Scientist: What surface does this nanobody cover on its target, a bacterial four helix bundle protein?

The target sequence is: MTPNELSDRLWHFAARVAKVVDALPDTRTGRHVAGQLIRCGTAAAPNYDEGRVAESRSDFAHKINIALKELVETEGWLKFIVIADLLSKKRLSRVGDECRQLCKILSSSVATSKGRKPTESPESQQRTTTNVPGVGGAAELIY

The starting nanobody is: QVQLQESGGGLVQAGGSLRLSCAASGNTSSLTLMGWYRQAPGKEREFVAAITKRGFTEYADSVKGRFTISRDNAKNTVYLQMNSLKPEDTAVYYCASLSSGYWGQGTQVTVSS

Co-folded model of the target and the binder:
């Protein structure tokens, strides 16, 4: 995967998080989670993009590690949404899977930048890109 | 392709106000999340505020209560009303489509004491 392709995936992921935010209930809990998701779910892409133009391996590793931390937090909030029944597990399964895959990709990049060998993971590199949601009209939106 | 054009920056005394505007053009159907970042000399670019298509807003702690983000979806324009400005708000302010990775050219805001 090229740096441009990963950047595009991270920005696409941020867009999907924004749609989750707008689907959350307008309750104190929903608004709290929405605020957290806006911050963490959209921060990985710009940090990755800054890391791509870093002049040193240590600057690259720093920015990629920040991006990874933001995605790990995002994964936590997506799990919370399901546990607290704010949105159904079905609606979040695809965006949750993408978040996990992006975490694995960035974790490998951090390890490589620090001189560690990436872990051999049975990472699904099958390029299960997000399909356009196939729902129409009033059907339930899957993120 | 989205083009973002900021305006409204300038020099202002501490305690003053400015209103930044960001007009989006091109393929604006993807503007799910718009926002503002800023970068002071020698510092990293930092989050300031964001607004979703349906109007949910989030702010950096340092600007809460002083800054207000809003948007006009019909005009594809995002605003940042900045009140009670402090010298530490001095930075280049960037409009961004945070759902697609497009950035404006930036507008300078300078707050003098």

Colleague: It covers a helical face where alanines, V21 and I38 form a nonpolar patch bordered by charged D22 and R39. Every structure and outcome here is computed, and none is measured. Numbering is sequential along each chain, without an antibody scheme. Each variant is compared with the baseline, the best design so far.

Scientist: Binder E58 rests against target G35 and I38 and forms a salt bridge with R39. Does E to W at position 58 outperform the baseline?

Colleague: No, it is predicted to underperform badly, and no reliable pose emerges. Tryptophan probably brings too much bulk against the helix.

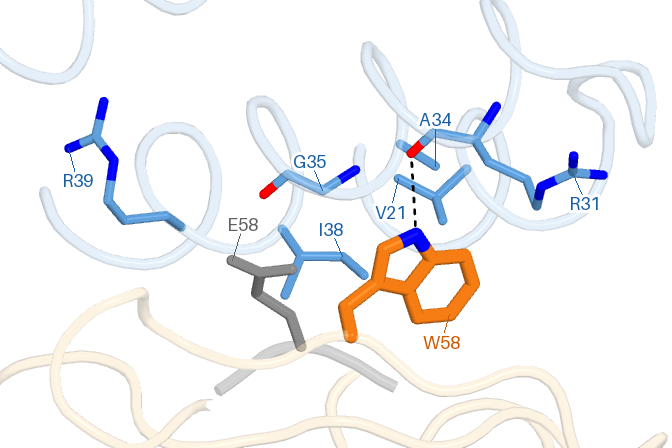
E to W at position 58 near target G35, I38 and R39, with the old side chain gray, the new one orange and target residues blue. In every panel, a dashed line is a polar contact in that particular model; the text counts only contacts that most of the models share.

Scientist: Binder T52 touches target V21, D22 and I38, hydrogen bonding to D22. Does T to L at position 52 favour binding or disfavour it?

Colleague: It strongly disfavours predicted binding. The nanobody sits differently, with leucine against target A18 and I38. Losing the small side chain's hydroxyl, a partner for D22, is a likely cause.

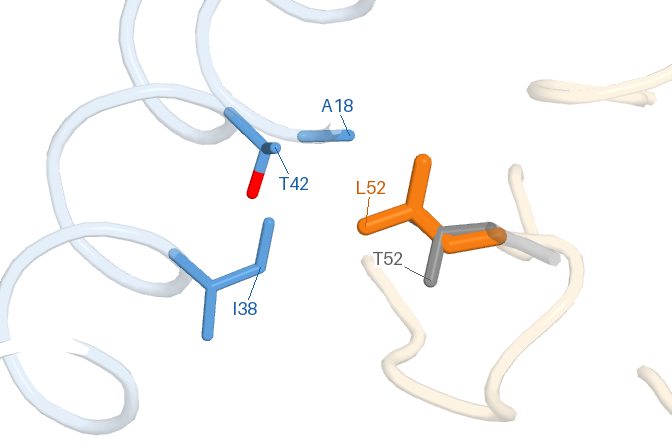
T to L at position 52, with target A18, I38 and T42.

Scientist: Binder R54 hydrogen bonds with target D22, Y59's backbone bonds to target R39, and G101 grazes target W11. Might R to S at position 54, Y to W at position 59 and G to N at position 101 make a weaker binder?

Colleague: Yes, a far weaker one in the prediction. The pose shifts and S54 has no stable partner, while W59 and N101 only brush target E50 and D8, respectively. The lost D22 bonds may matter, but the mutations cannot be separated.

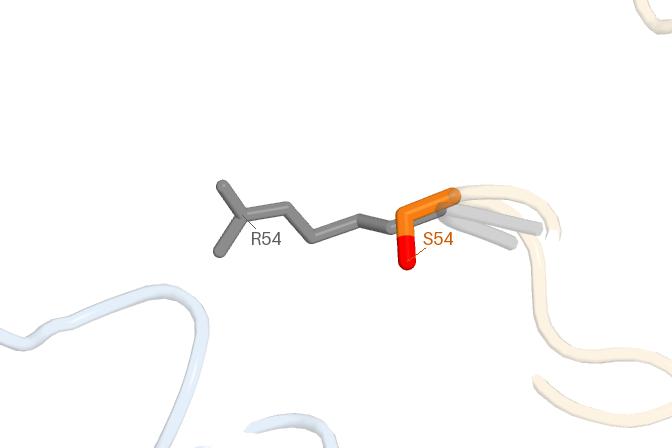
R to S at position 54 of the binder.

Scientist: Does R to H at position 54 alone, at that same D22 contact, outperform the baseline?

Colleague: No, it is expected to fall far short. Histidine still touches and hydrogen bonds to target D22, but in a different pose. Being shorter and mostly neutral, it may suit this acidic spot less well.

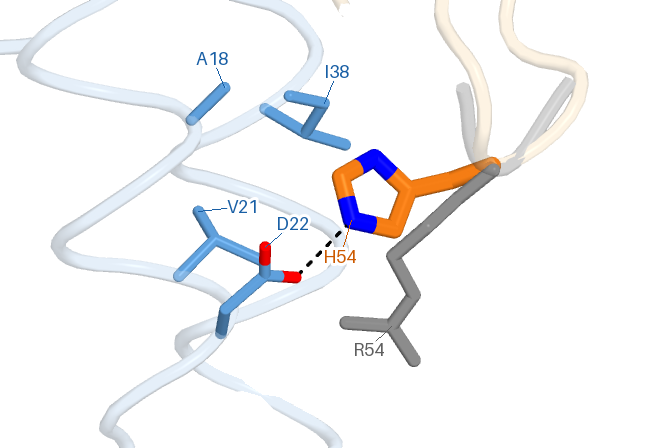
R to H at position 54, with target V21 and D22.

Scientist: Binder T32, in CDR1, lies against target A18. Does T to P at position 32 favour binding or disfavour it?

Colleague: It favours predicted binding, and this variant becomes the baseline. Proline contacts target A15 and K19 as well as A18. Its compact ring plausibly fits the alanine-rich surface and steadies the loop.

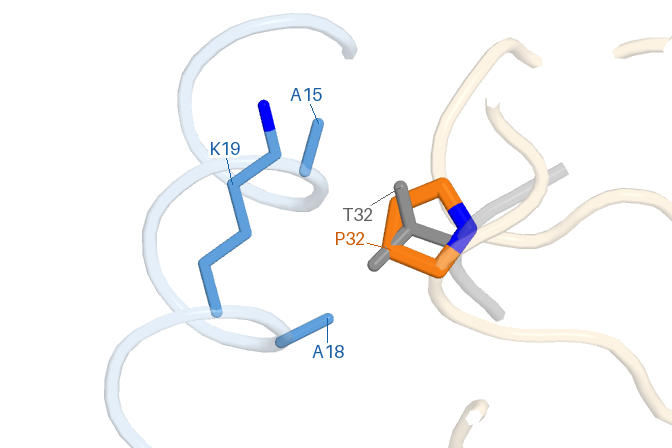
T to P at position 32, with target A15, A18 and K19.

Scientist: I wonder whether E to N at position 58, replacing the salt bridge partner of target R39, weakens binding.

Colleague: It is not weaker, just about equivalent as modelled, so the baseline stays. In a shifted pose, asparagine leans on target R39 and hydrogen bonds to T42. Binder Y37 gains target W11, while binder E44 loses its salt bridge to target K63. Gains and losses seem to balance.

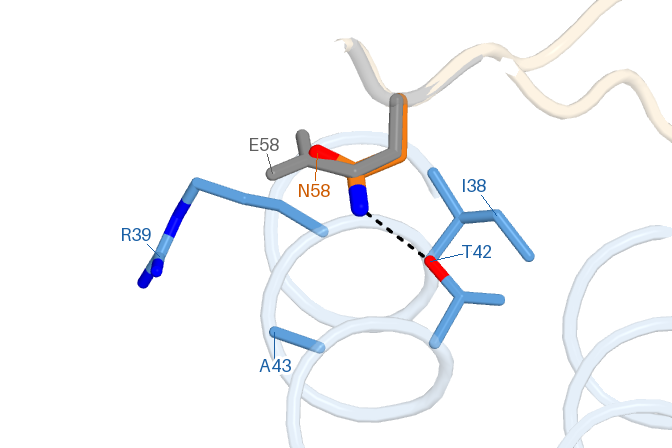
E to N at position 58, with target R39 and T42.

Scientist: Binder F56 covers target V21, D22, R31 and A34. Does F to P at position 56 outperform the baseline?

Colleague: No, it is predicted to do far worse, without a dependable pose. Proline removes a broad aromatic surface and may distort CDR2.

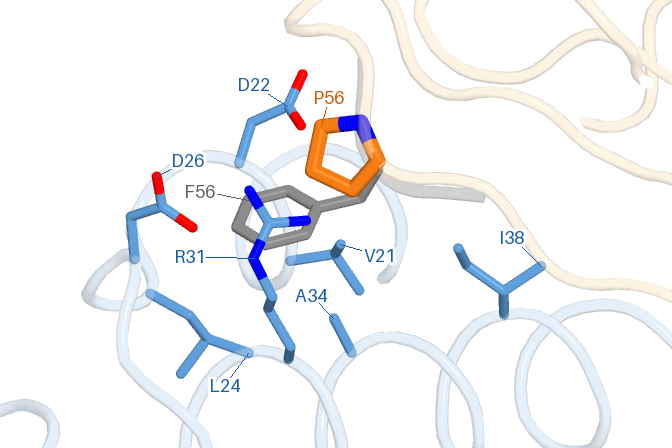
F to P at position 56, with target V21, D22, R31 and A34.

Scientist: Binder P32 contacts target A15, A18 and K19, R54 bonds with target D22 and L24, and S97 skims target W11. Do P to V at position 32, R to S at position 54 and S to L at position 97 favour binding or disfavour it?

Colleague: They heavily disfavour computed binding. V32 only grazes target A15 and A18, S54 bonds to D22 but not L24, and L97 finds no lasting contact. A looser fit in CDR1 and CDR2 may contribute.

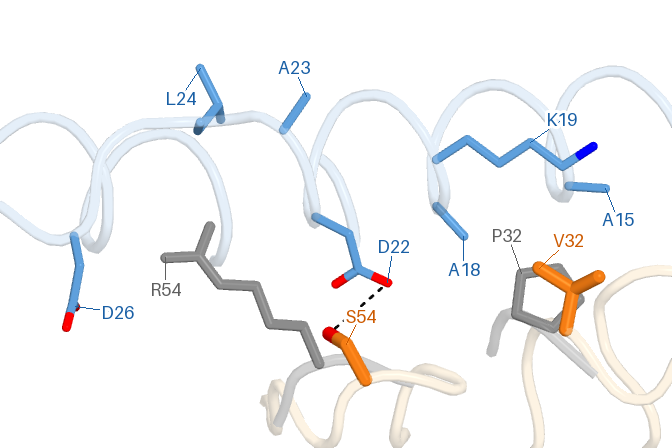
R to S at position 54 and P to V at position 32, with target A15, A18 and D22.

Scientist: The backbones of binder K53 and Y59 bond to target D22 and R39, respectively, and F56 covers the patch around target V21. Might K to H at position 53, F to R at position 56 and Y to D at position 59 weaken binding?

Colleague: Yes, predicted binding is far weaker, and the placement is uncertain. Putting a charge on the nonpolar patch is one possible cause.

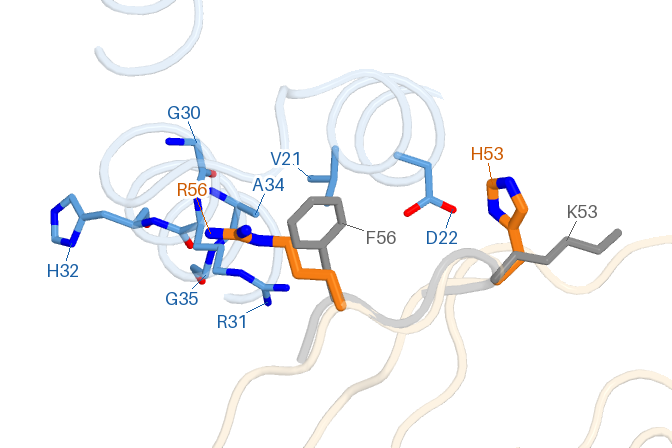
F to R at position 56 and K to H at position 53, with target V21, D22 and R31.

Scientist: Beside binder F56 on that patch, T57 brushes target G35 and I38, while L98 skims target W11, A14 and T42. Does combining F to L at position 56, T to L at position 57 and L to D at position 98 outperform the baseline?

Colleague: No, it underperforms greatly in the model, with no trustworthy pose. Losing the ring and adding charge near nonpolar residues could both hurt.

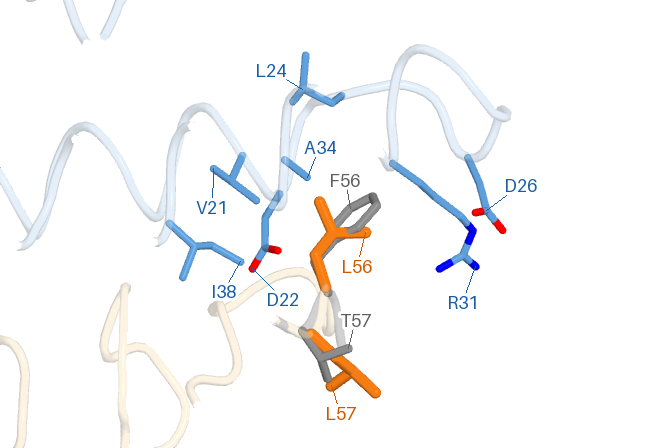
F to L at position 56 and T to L at position 57, with target V21, A34 and I38.

Scientist: Does L to G at position 98 alone, removing that lightly touching side chain, favour binding or disfavour it?

Colleague: It sharply disfavours predicted binding. Glycine makes a backbone hydrogen bond with target H12, but the pose shifts and binder T52 no longer rests on target V21 and D22. Leucine may help hold CDR3 in shape.

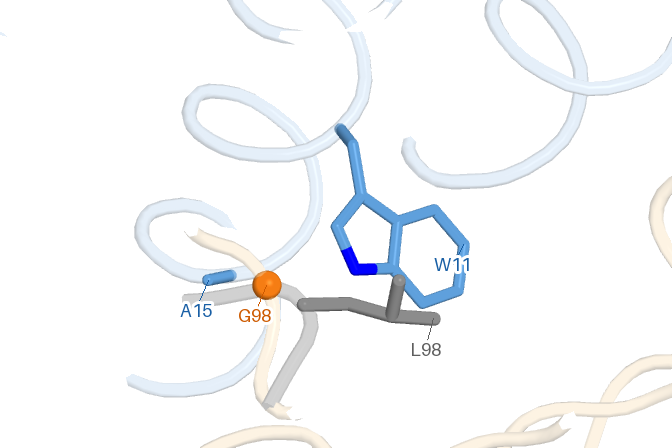
L to G at position 98, with target W11 and A15.

Scientist: Binder T52 bonds to target D22, E58 pairs with target R39, and G101 grazes target W11. Would T to Y at position 52, E to W at position 58 and G to Y at position 101 make a weaker binder?

Colleague: Yes, much weaker by prediction, with no settled pose. Crowding seems likely, and the tryptophan already fares badly alone.

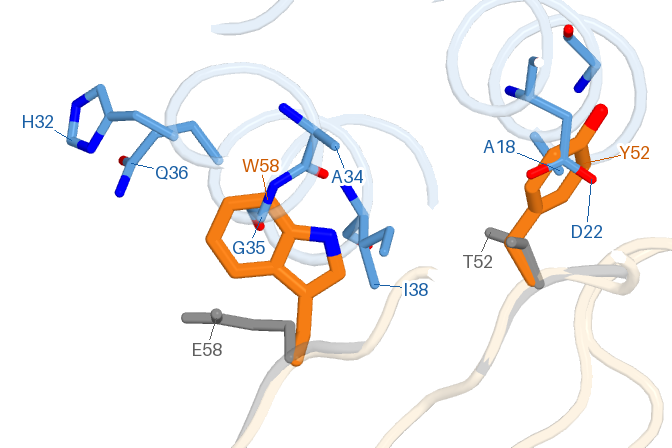
T to Y at position 52 and E to W at position 58, with target D22, G35 and I38.

Scientist: Binder S30 has no regular partner, R54 holds target D22 and L24, and T57 brushes target G35 and I38. Does combining S to F at position 30, R to T at position 54 and T to V at position 57 outperform the baseline?

Colleague: No, it is computed to be far worse and cannot be placed reliably. Shortening residue 54 and removing its charge is again a suspect, though not isolated here.

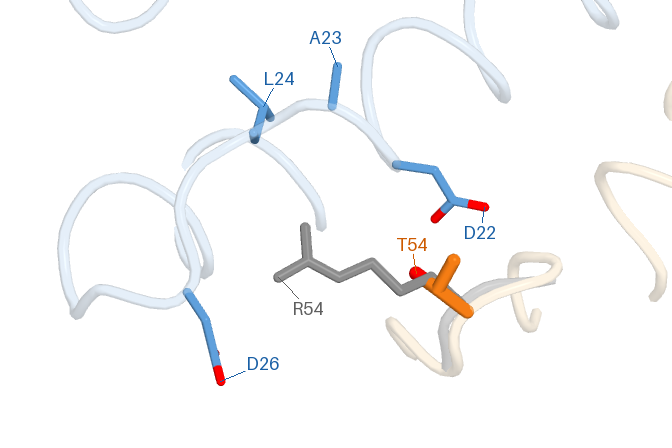
R to T at position 54, with target D22 and L24.

Scientist: Binder L98 lightly touches target W11, A14 and T42. Does L to M at position 98 favour binding or disfavour it?

Colleague: It greatly disfavours predicted binding. Methionine makes the same faint contacts, so they do not explain the result.

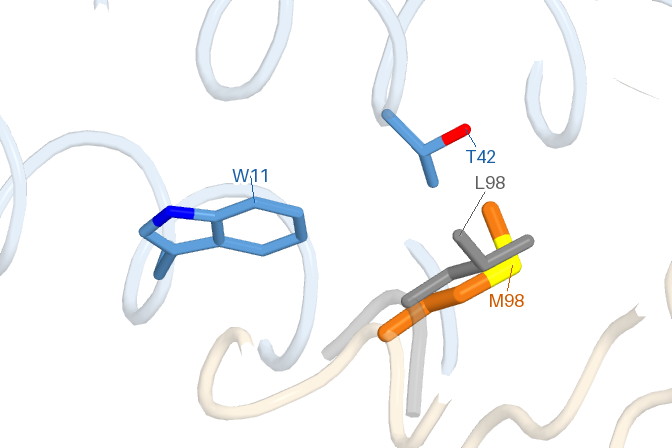
L to M at position 98, with target W11 and T42.

Scientist: Binder R54 and E58 engage target D22 and R39, respectively, and S99 rests on target A15. Might R to K at position 54, E to N at position 58 and S to G at position 99 make a weaker binder?

Colleague: Not weaker; it is predicted to be stronger, in fact, and all three mutations enter the baseline. K54 keeps bonds to target D22, N58 touches R39 and bonds to T42, and G99 skims W11, H12 and A15. The pose shifts, bringing binder L33 onto target A14 and A15, and binder Y37 onto target W11. Lysine preserves the charge and glycine may make room, but no single mutation earns the credit.

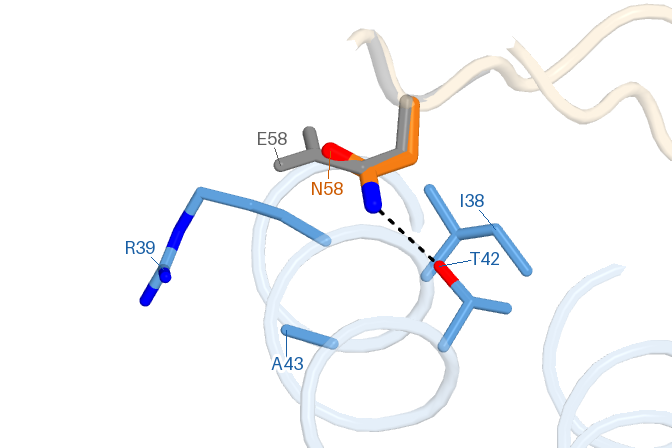
E to N at position 58, with target I38, R39 and T42.

Scientist: In the baseline carrying P32, K54, N58 and G99, binder S30 grazes target K19, L33 covers target A14, A15, A18 and T42, and G99 skims target W11, H12 and A15. Does combining S to F at position 30, L to F at position 33 and G to F at position 99 outperform it?

Colleague: No, it is predicted to underperform severely, with no credible pose. The added rings probably crowd the helix.

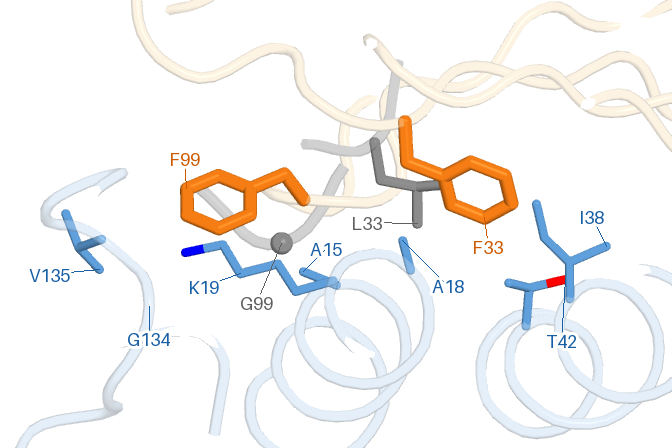
L to F at position 33 and G to F at position 99, with target A15, A18 and T42.

Scientist: Binder N58 touches target R39 and bonds to T42. Does N to F at position 58 favour binding or disfavour it?

Colleague: It strongly disfavours modelled binding and leaves the pose unresolved. As with tryptophan, an aromatic side chain seems too bulky here.

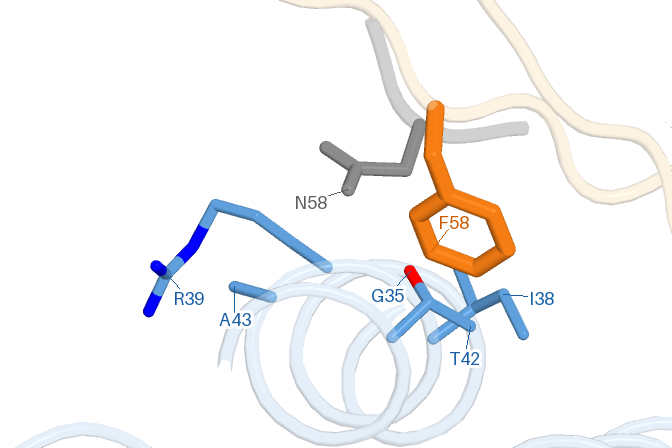
N to F at position 58, with target R39 and T42.

Scientist: Which design is best overall?

Colleague: The one with P32, K54, N58 and G99, predicted to bind far better than the start. Its sequence is: QVQLQESGGGLVQAGGSLRLSCAASGNTSSLPLMGWYRQAPGKEREFVAAITKKGFTNYADSVKGRFTISRDNAKNTVYLQMNSLKPEDTAVYYCASLGSGYWGQGTQVTVSS

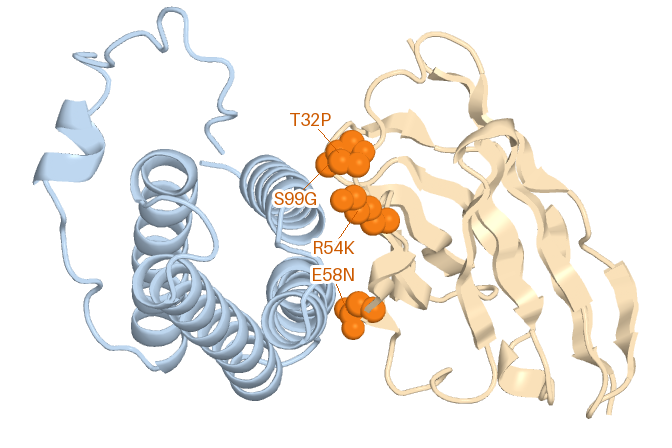
The final complex, with the target pale blue, the binder pale orange and the changed side chains as orange spheres.

Scientist: What does this target want from a binder?

Colleague: The predictions favour proline at 32 and leucine at 33 against the alanine-rich helix. Around target D22 they favour small, polar T52 and a long, positive side chain at 54, with F56 covering target V21, A34 and I38. Position 58 suits asparagine or glutamate beside target R39, while binder Y37, F47 and L98 gather on target W11. They argue against aromatics at 58, larger residues at 52, short neutral ones at 54, and replacing F56 or L98.